Side-chain mutations in a minibinder against a Chamaesiphon response regulator

The target is a Chamaesiphon response regulator with a CheY-like receiver domain and a winged-helix DNA-binding domain.

Target sequence, which may cover only one domain: MKKILIVEDSPSERDLITLYLKNNNYQVISTDNAEDGMELAANQQPDAIVTDITMEGINGFEFCRLLKAYPDTSQIPIIACTARDRDLDRFWGQKQGMDIYITKPYSEQELVTAIESIIK

Starting sequence of the minibinder: MSIFEKFKESILEQIKELLALMGEKGEEYLKELSEIEDLSEFFEKILDVLDDIFKTVNLTEEQLEKLLAAREAVWNFYFYNQ

The two are predicted to dock like this:
Amino acid sequence: MKKILIVEDSPSERDLITLYLKNNNYQVISTDNAEDGMELAANQQPDAIVTDITMEGINGFEFCRLLKAYPDTSQIPIIACTARDRDLDRFWGQKQGMDIYITKPYSEQELVTAIESIIK
Amino acid sequence: MSIFEKFKESILEQIKELLALMGEKGEEYLKELSEIEDLSEFFEKILDVLDDIFKTVNLTEEQLEKLLAAREAVWNFYFYNQ
């Protein structure tokens, strides 16, 4: 069973993403901040990470950069799910190493399709 | 001067040359940005302006790095001061 780490500081959004992924037979680990996300990524070795961009403290762009900087987490594919839809934000996310950038609102199928496309 | 007003003055000076590349439109942006008193409104507007520069101006590598640095500064200021 593939394991997905969710990093999302909104409880309602975190619950929604969790429901979507569990309905599609994923094991889910979730946290509300990037610092715990980095520790969970290293210790749990998820098959993919779904992160929100807009977070207090370490934001999703910086989170991605940090994950890609450490050898034990650098290979984990990263999906950004966020309300930000500026071309500069997409460019910046790609430069930081994000594999897929999904703009809210999105459907359960859009999220699952994105995950299926990057999990080997 | 408030912390936000000091930041606003600094960030607008930082992007002044990038805005100049847009000609009259850049001058209008500078005026609009300088008049915004609400941090959240300023945050959204300046990110829109930086995005417009990115989409419409042929930037050198150095100018693109300045654009990205400005974006990061605005992002960090907003999320530490909202």
């Amino acid at each position: 069973m593939k394991k997905i780490l969710i990093v999302e500081d909104s409880p309602s959004e975190r619950d929604l993403i969790t429901l979507y992924l569990k309905n599609n037979n994923y094991q889910v680990i979730s946290t509300d901040n990037a610092e715990d996300g980095m520790e969970l990524a290293a210790n749990q070795q998820p098959d993919a990470i779904v992160t929100d961009i807009t977070m207090e403290g370490i934001n999703g762009f910086e989170f991605c950069r940090l994950l890609k900087a450490y050898p034990d987490t650098s290979q984990i594919p990263i999906i950004a799910c966020t309300a930000r839809d500026r071309d500069l934000d997409r460019f910046w996310g790609q430069k930081q190493g994000m594999d897929i950038y999904i703009t809210k609102p999105y459907s359960e199928q859009e999220l699952v399709t994105a995950i299926e496309s990057i999990i080997k | 001067m408030s912390i936000f007003e000091k930041f606003k003055e600094s960030i607008l000076e930082q992007i002044k040359e990038l805005l100049a590349l847009m000609g009259e439109k850049g001058e209008e942006y500078l005026k609009e940005l300088s008049e915004i008193e609400d941090l959240s409104e300023f945050f959204e507007k300046i990110l829109d302006v930086l995005d417009d520069i990115f989409k419409t101006v042929n930037l050198t590598e150095e100018q693109l790095e300045k654009l990205l640095a400005a974006r990061e500064a605005v992002w960090n200021f907003y999320f530490y001061n909202q």

All structures and effects on binding described here come from computation rather than measurement.

In the first step, serine in place of the binder's Leu47 is predicted to strengthen binding to the target. Both side chains, on helix 3, rest against the target's Arg86, and a small polar residue plausibly suits this charged neighbour better. Elsewhere, the binder's Asp48 and Glu72 gain salt bridges to the target's Arg84 and Arg65, respectively, so the benefit may be partly indirect. This variant becomes the template, the design on which further mutations are made.

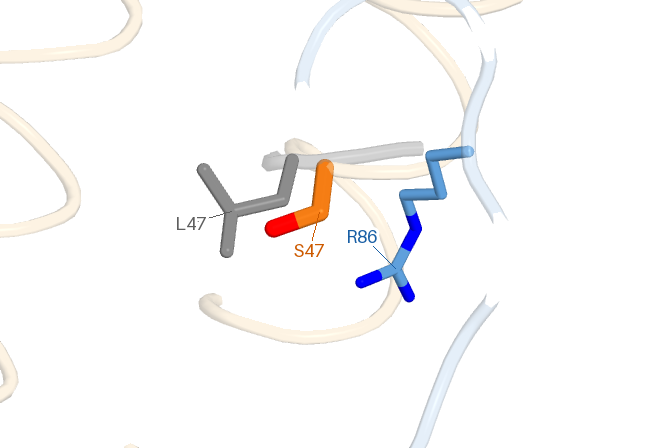
Serine in place of Leu47 beside the target's Arg86, with the old side chain gray, the new one orange and target residues blue. Each close-up shows one of several predicted models, with close polar atoms joined by dashes; the text follows the consensus of the predictions, so the two can differ.

For predicted binding, arginine in place of the template's Tyr80 is neutral. The tyrosine, on helix 4, only grazes the target's Gly57, whereas arginine forms a salt bridge with its Glu62. The binder's Asp48 meanwhile loses its bridge to the target's Arg84. The new charge pair brings no net advantage, and the template keeps tyrosine.

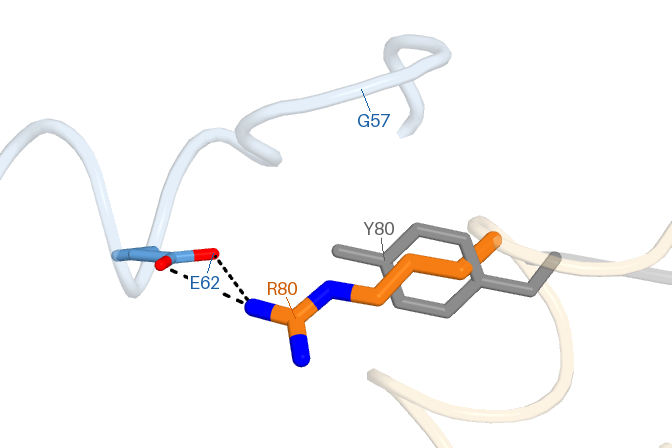
Arginine in place of Tyr80, with the target's Gly57 and Glu62.

The modelled interaction suffers with glutamine in place of the binder's Glu72. On helix 4, the glutamate pairs with the target's Arg65 and lies against its Trp92. Glutamine gives up the salt bridge and scarcely reaches the tryptophan. Charge is the obvious difference, but poorer packing against the aromatic ring may matter more. The mutation is dropped.

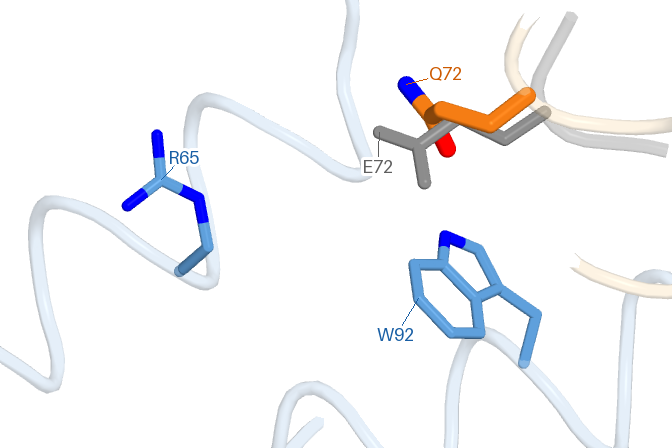
Glutamine in place of Glu72, with the target's Arg65 and Trp92.

Leucine in place of Phe79 is expected to leave the binder about as able to bind the target. This helix 4 position exchanges a contact with the target's Thr54 for one with its Asn59. A sizeable hydrophobic side chain seems adequate in this template even without an aromatic ring, but nothing is gained and phenylalanine stays.

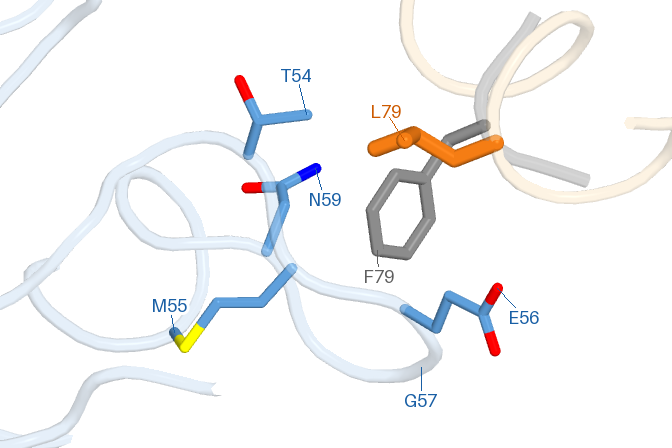
Leucine in place of Phe79, with the target's Thr54, Met55, Glu56, Gly57 and Asn59.

Glutamate in place of the binder's Leu67 greatly weakens predicted binding. Either residue, on helix 4, meets the target's Leu88, so the contact survives while its chemistry changes. Pressing a carboxylate against a hydrocarbon side chain probably strips water from the charge without offering it a partner. The template retains leucine.

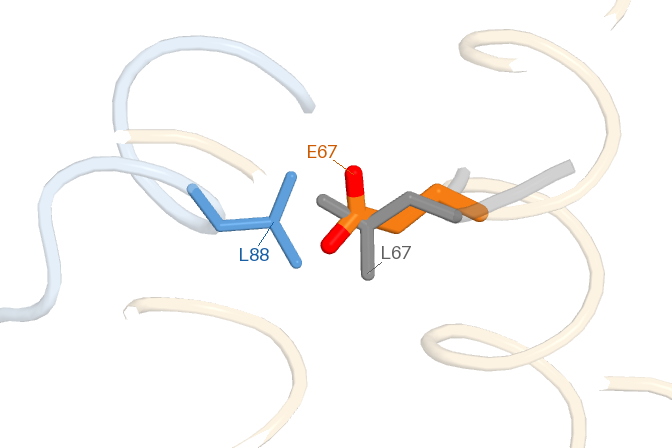
Glutamate in place of Leu67, with the target's Leu88.

In the next step, glutamine in place of the binder's Arg71 is beneficial for computed binding. The arginine, on helix 4, touches the target's Leu88 and forms a salt bridge with its Asp89, but also lies close to its positively charged Arg86. Glutamine keeps the Leu88 contact, hydrogen-bonds to Asp89 and adds packing against the target's Trp92. The likely advantage is a polar link to Asp89 without repulsion from Arg86. Further along the helix, Phe79 gains a hydrogen bond between its backbone and that of the target's Gly57, and Tyr80 reaches the target's Ile58. This variant, carrying Ser47 and Gln71, becomes the template.

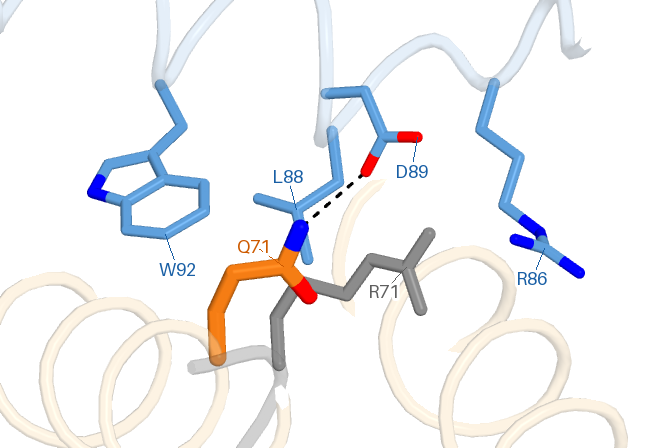
Glutamine in place of Arg71, with the target's Arg86, Leu88, Asp89 and Trp92.

The predicted interaction is essentially unaffected by lysine in place of the new template's Glu72. A salt bridge with the target's Arg65 gives way to a close approach of like charges, yet lysine still lies against the target's Trp92. Glutamine, tried on the earlier template, largely lost that packing, which suggests that covering the ring counts for more than charge here. Glutamate is retained.

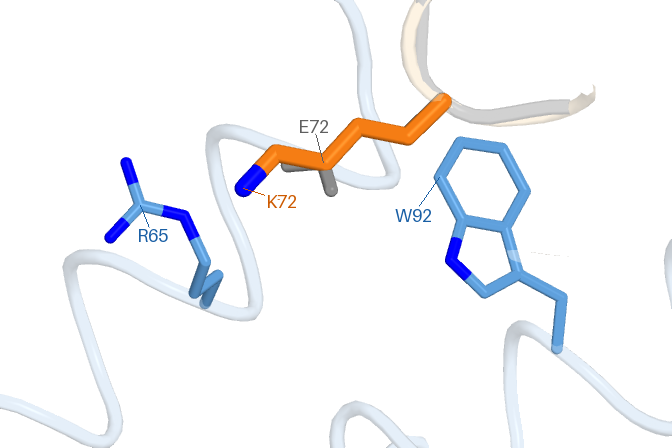
Lysine in place of Glu72, with the target's Arg65 and Trp92.

With asparagine in place of Lys55, the binder is predicted to be about as able to bind the target. The lysine, on helix 3, leans on the target's Asp87 without forming a salt bridge. Asparagine keeps the contact and adds a hydrogen bond, but the binder's Asp51 now sits near the like charge of Asp87. These effects may cancel, and the template is unchanged.

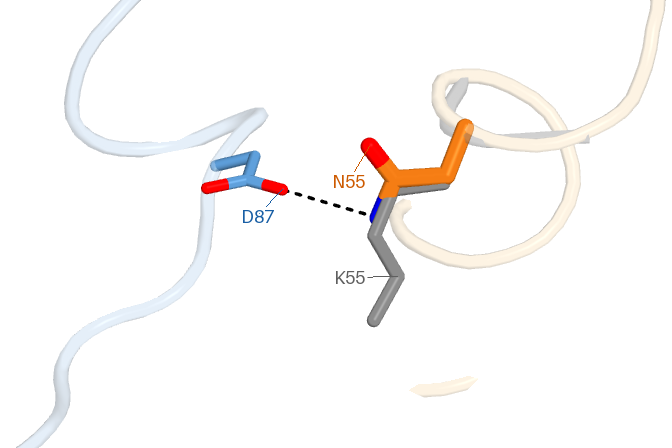
Asparagine in place of Lys55, with the target's Asp87.

Valine in place of the binder's Phe79 is computed to weaken binding severely. In the current template, phenylalanine spreads across the target loop at Thr54, Met55, Glu56 and Asn59, while its backbone bonds to that of Gly57. Valine reaches only Asn59, and the binder's Asn76 loses its hydrogen bond to that residue. A short, β-branched side chain is probably too small to seat this end of the helix against the loop. The mutation is discarded.

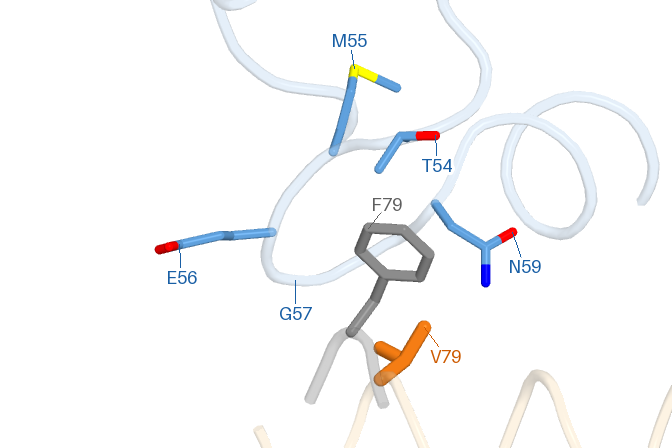
Valine in place of Phe79, with the target's Thr54, Met55, Glu56, Gly57 and Asn59.

For modelled binding, alanine in place of the template's Gln71 is detrimental. Alanine still touches the target's Trp92, but loses both the packing against its Leu88 and the hydrogen bond to its Asp89. Glutamine therefore appears to contribute interactions of its own, beyond removing the earlier positive charge, and it stays.

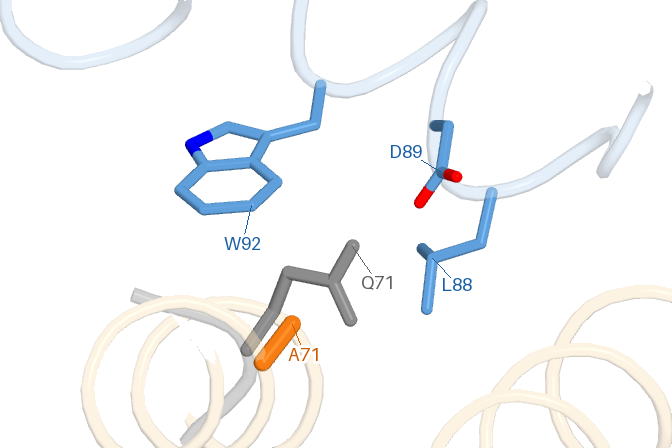
Alanine in place of Gln71, with the target's Leu88, Asp89 and Trp92.

The computed interaction suffers with glutamate in place of the binder's Phe79. Broad contact with the target loop again shrinks to Asn59, and the binder's Tyr80 parts from the target's Ile58. Leucine, valine and glutamate all touch that same asparagine yet fare differently, so this contact cannot explain their order. Hydrophobic bulk is a plausible requirement, although leucine was tried on an earlier template. Phenylalanine is kept.

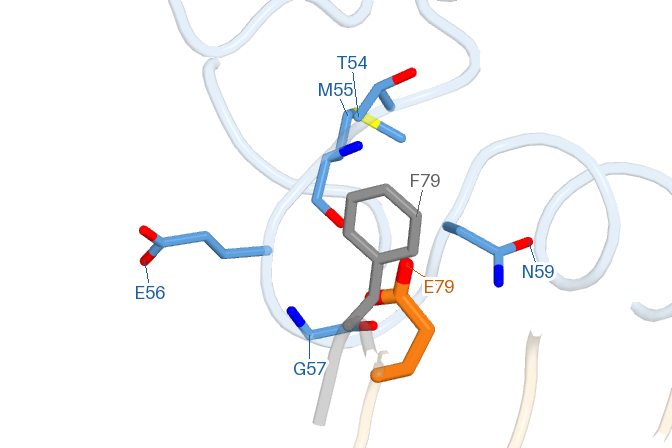
Glutamate in place of Phe79, with the target's Thr54, Met55, Glu56, Gly57 and Asn59.

Glutamate in place of Asp51 is expected to leave the binder's ability to bind much the same. From helix 3, the aspartate contacts the target's Arg86 and Leu88 and hydrogen-bonds to the backbone of its Asp87 and Leu88. Glutamate preserves those bonds, although its packing shifts from Leu88 to the similarly charged Asp87. Either acid seems able to hold this backbone, and aspartate remains in the template.

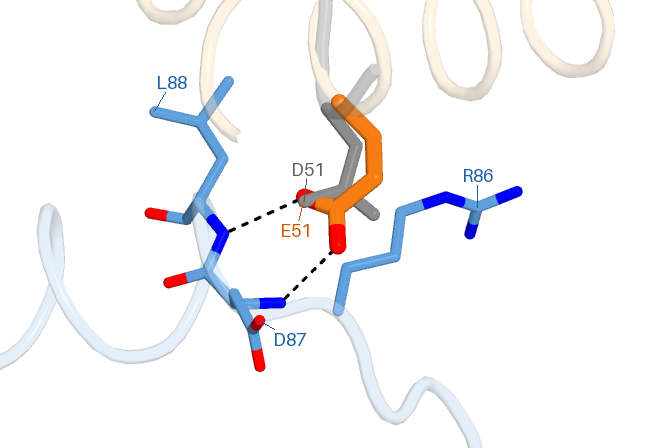
Glutamate in place of Asp51, with the target's Arg86, Asp87 and Leu88.

Proline in place of the binder's Lys8 weakens predicted binding. Neither residue, on helix 1, makes lasting contact with the target, so direct contacts do not explain the result. Proline disrupts helical hydrogen bonding and may disturb the fold behind the interface. Consistent with this, the binder's Asn76 loses its hydrogen bond to the target's Asn59, though helix 3 gains some contacts. The mutation is not carried forward.

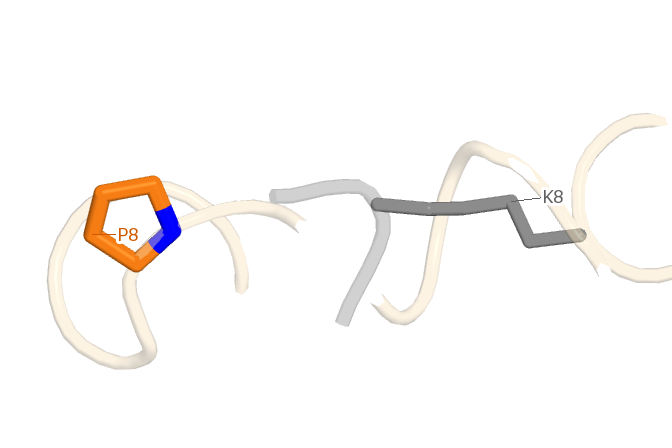
Proline in place of Lys8, with the old binder laid onto the new pose and no target residue near enough to draw.

At the following step, serine in place of the binder's Asp48 is neutral for computed binding. The aspartate, on helix 3, forms a salt bridge with the target's Arg86, which serine merely brushes. The bridge may be dispensable because the binder's Glu44 also pairs with Arg86, or because its Phe43 and Trp75 gain contact with the target's Arg84. The template stays as it is.

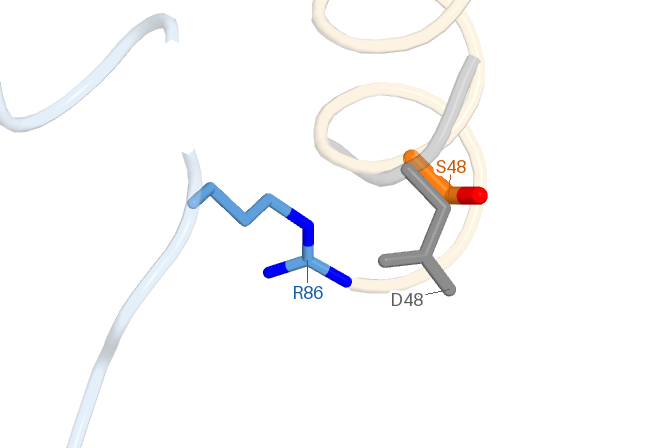
Serine in place of Asp48, with the target's Arg86.

The predicted interaction suffers greatly with tyrosine in place of the binder's Asp51. Tyrosine still lies against the target's Arg86 and Leu88, but the hydrogen bonds to the target backbone at Asp87 and Leu88 disappear, as does the salt bridge from the binder's Glu44 to Arg86. Since glutamate keeps the backbone bonds and is tolerated, their loss is the likely cause, perhaps compounded by the bulk of the ring. Aspartate is retained.

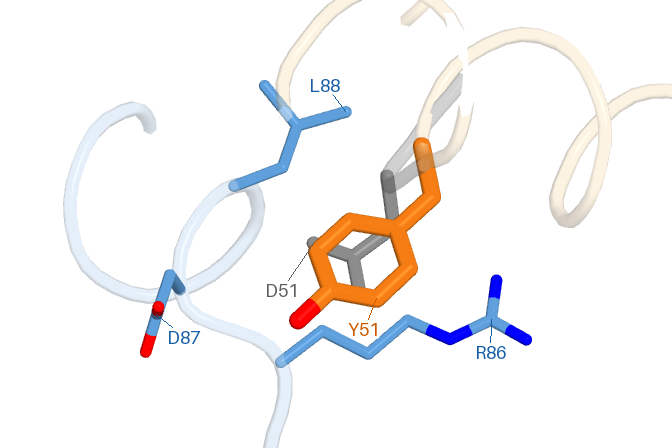
Tyrosine in place of Asp51, with the target's Arg86, Asp87 and Leu88.

Isoleucine in place of Gln71 is expected to leave the binder less able to bind the target. It maintains contact with the target's Leu88 and Trp92, but its side chain cannot hydrogen-bond to the target's Asp89. Together with the alanine result, this suggests that packing alone is insufficient beside that carboxylate. The template keeps glutamine.

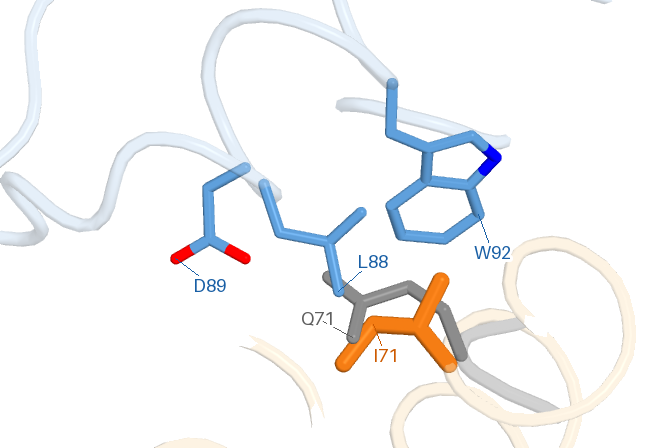
Isoleucine in place of Gln71, with the target's Leu88, Asp89 and Trp92.

The best design overall carries serine in place of Leu47 and glutamine in place of Arg71. It is predicted to bind far better than the starting design, and its interface is modelled with confidence.

Final sequence: MSIFEKFKESILEQIKELLALMGEKGEEYLKELSEIEDLSEFFEKISDVLDDIFKTVNLTEEQLEKLLAAQEAVWNFYFYNQ

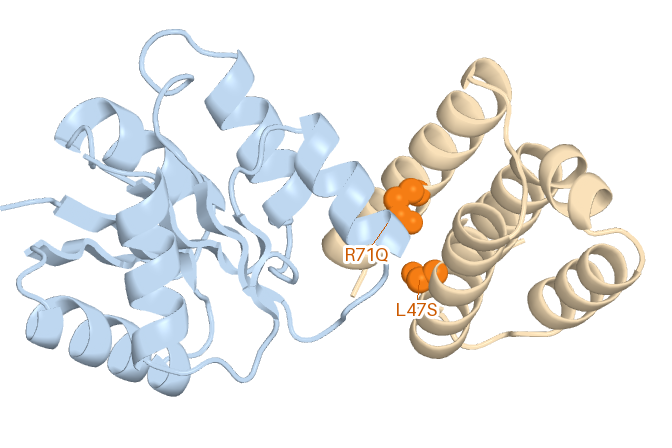
The whole final complex, with the target pale blue, the binder pale orange and its mutated side chains, Ser47 and Gln71, as orange spheres.

The predictions favor a binder whose helices 3 and 4 combine hydrophobic packing with well-placed hydrogen bonds. The binder's Phe54, Leu64, Leu67 and Leu68 cover the target patch formed by Leu88, Phe91 and Trp92, while its Trp75 contacts the target's Ile53, Phe61 and neighbours, although of these binder positions only 67 is varied here. Position 79 is best served by a large hydrophobic residue against the target loop from Thr54 to Asn59. Among the polar positions, the predictions favor a carboxylate at 51 for the target backbone at Asp87 and Leu88, an uncharged hydrogen-bond donor at 71 for the target's Asp89, and a small polar residue at 47 beside its Arg86. Position 72 appears to need a side chain that lies against the target's Trp92, whereas positions 48, 55 and 80 tolerate the replacements tried.

The predictions disfavor a negative charge at binder position 67, a short or acidic residue at 79, a bulky aromatic at 51, a positive or purely nonpolar side chain at 71, and proline at position 8 in helix 1. They give little reason to add a salt bridge for its own sake.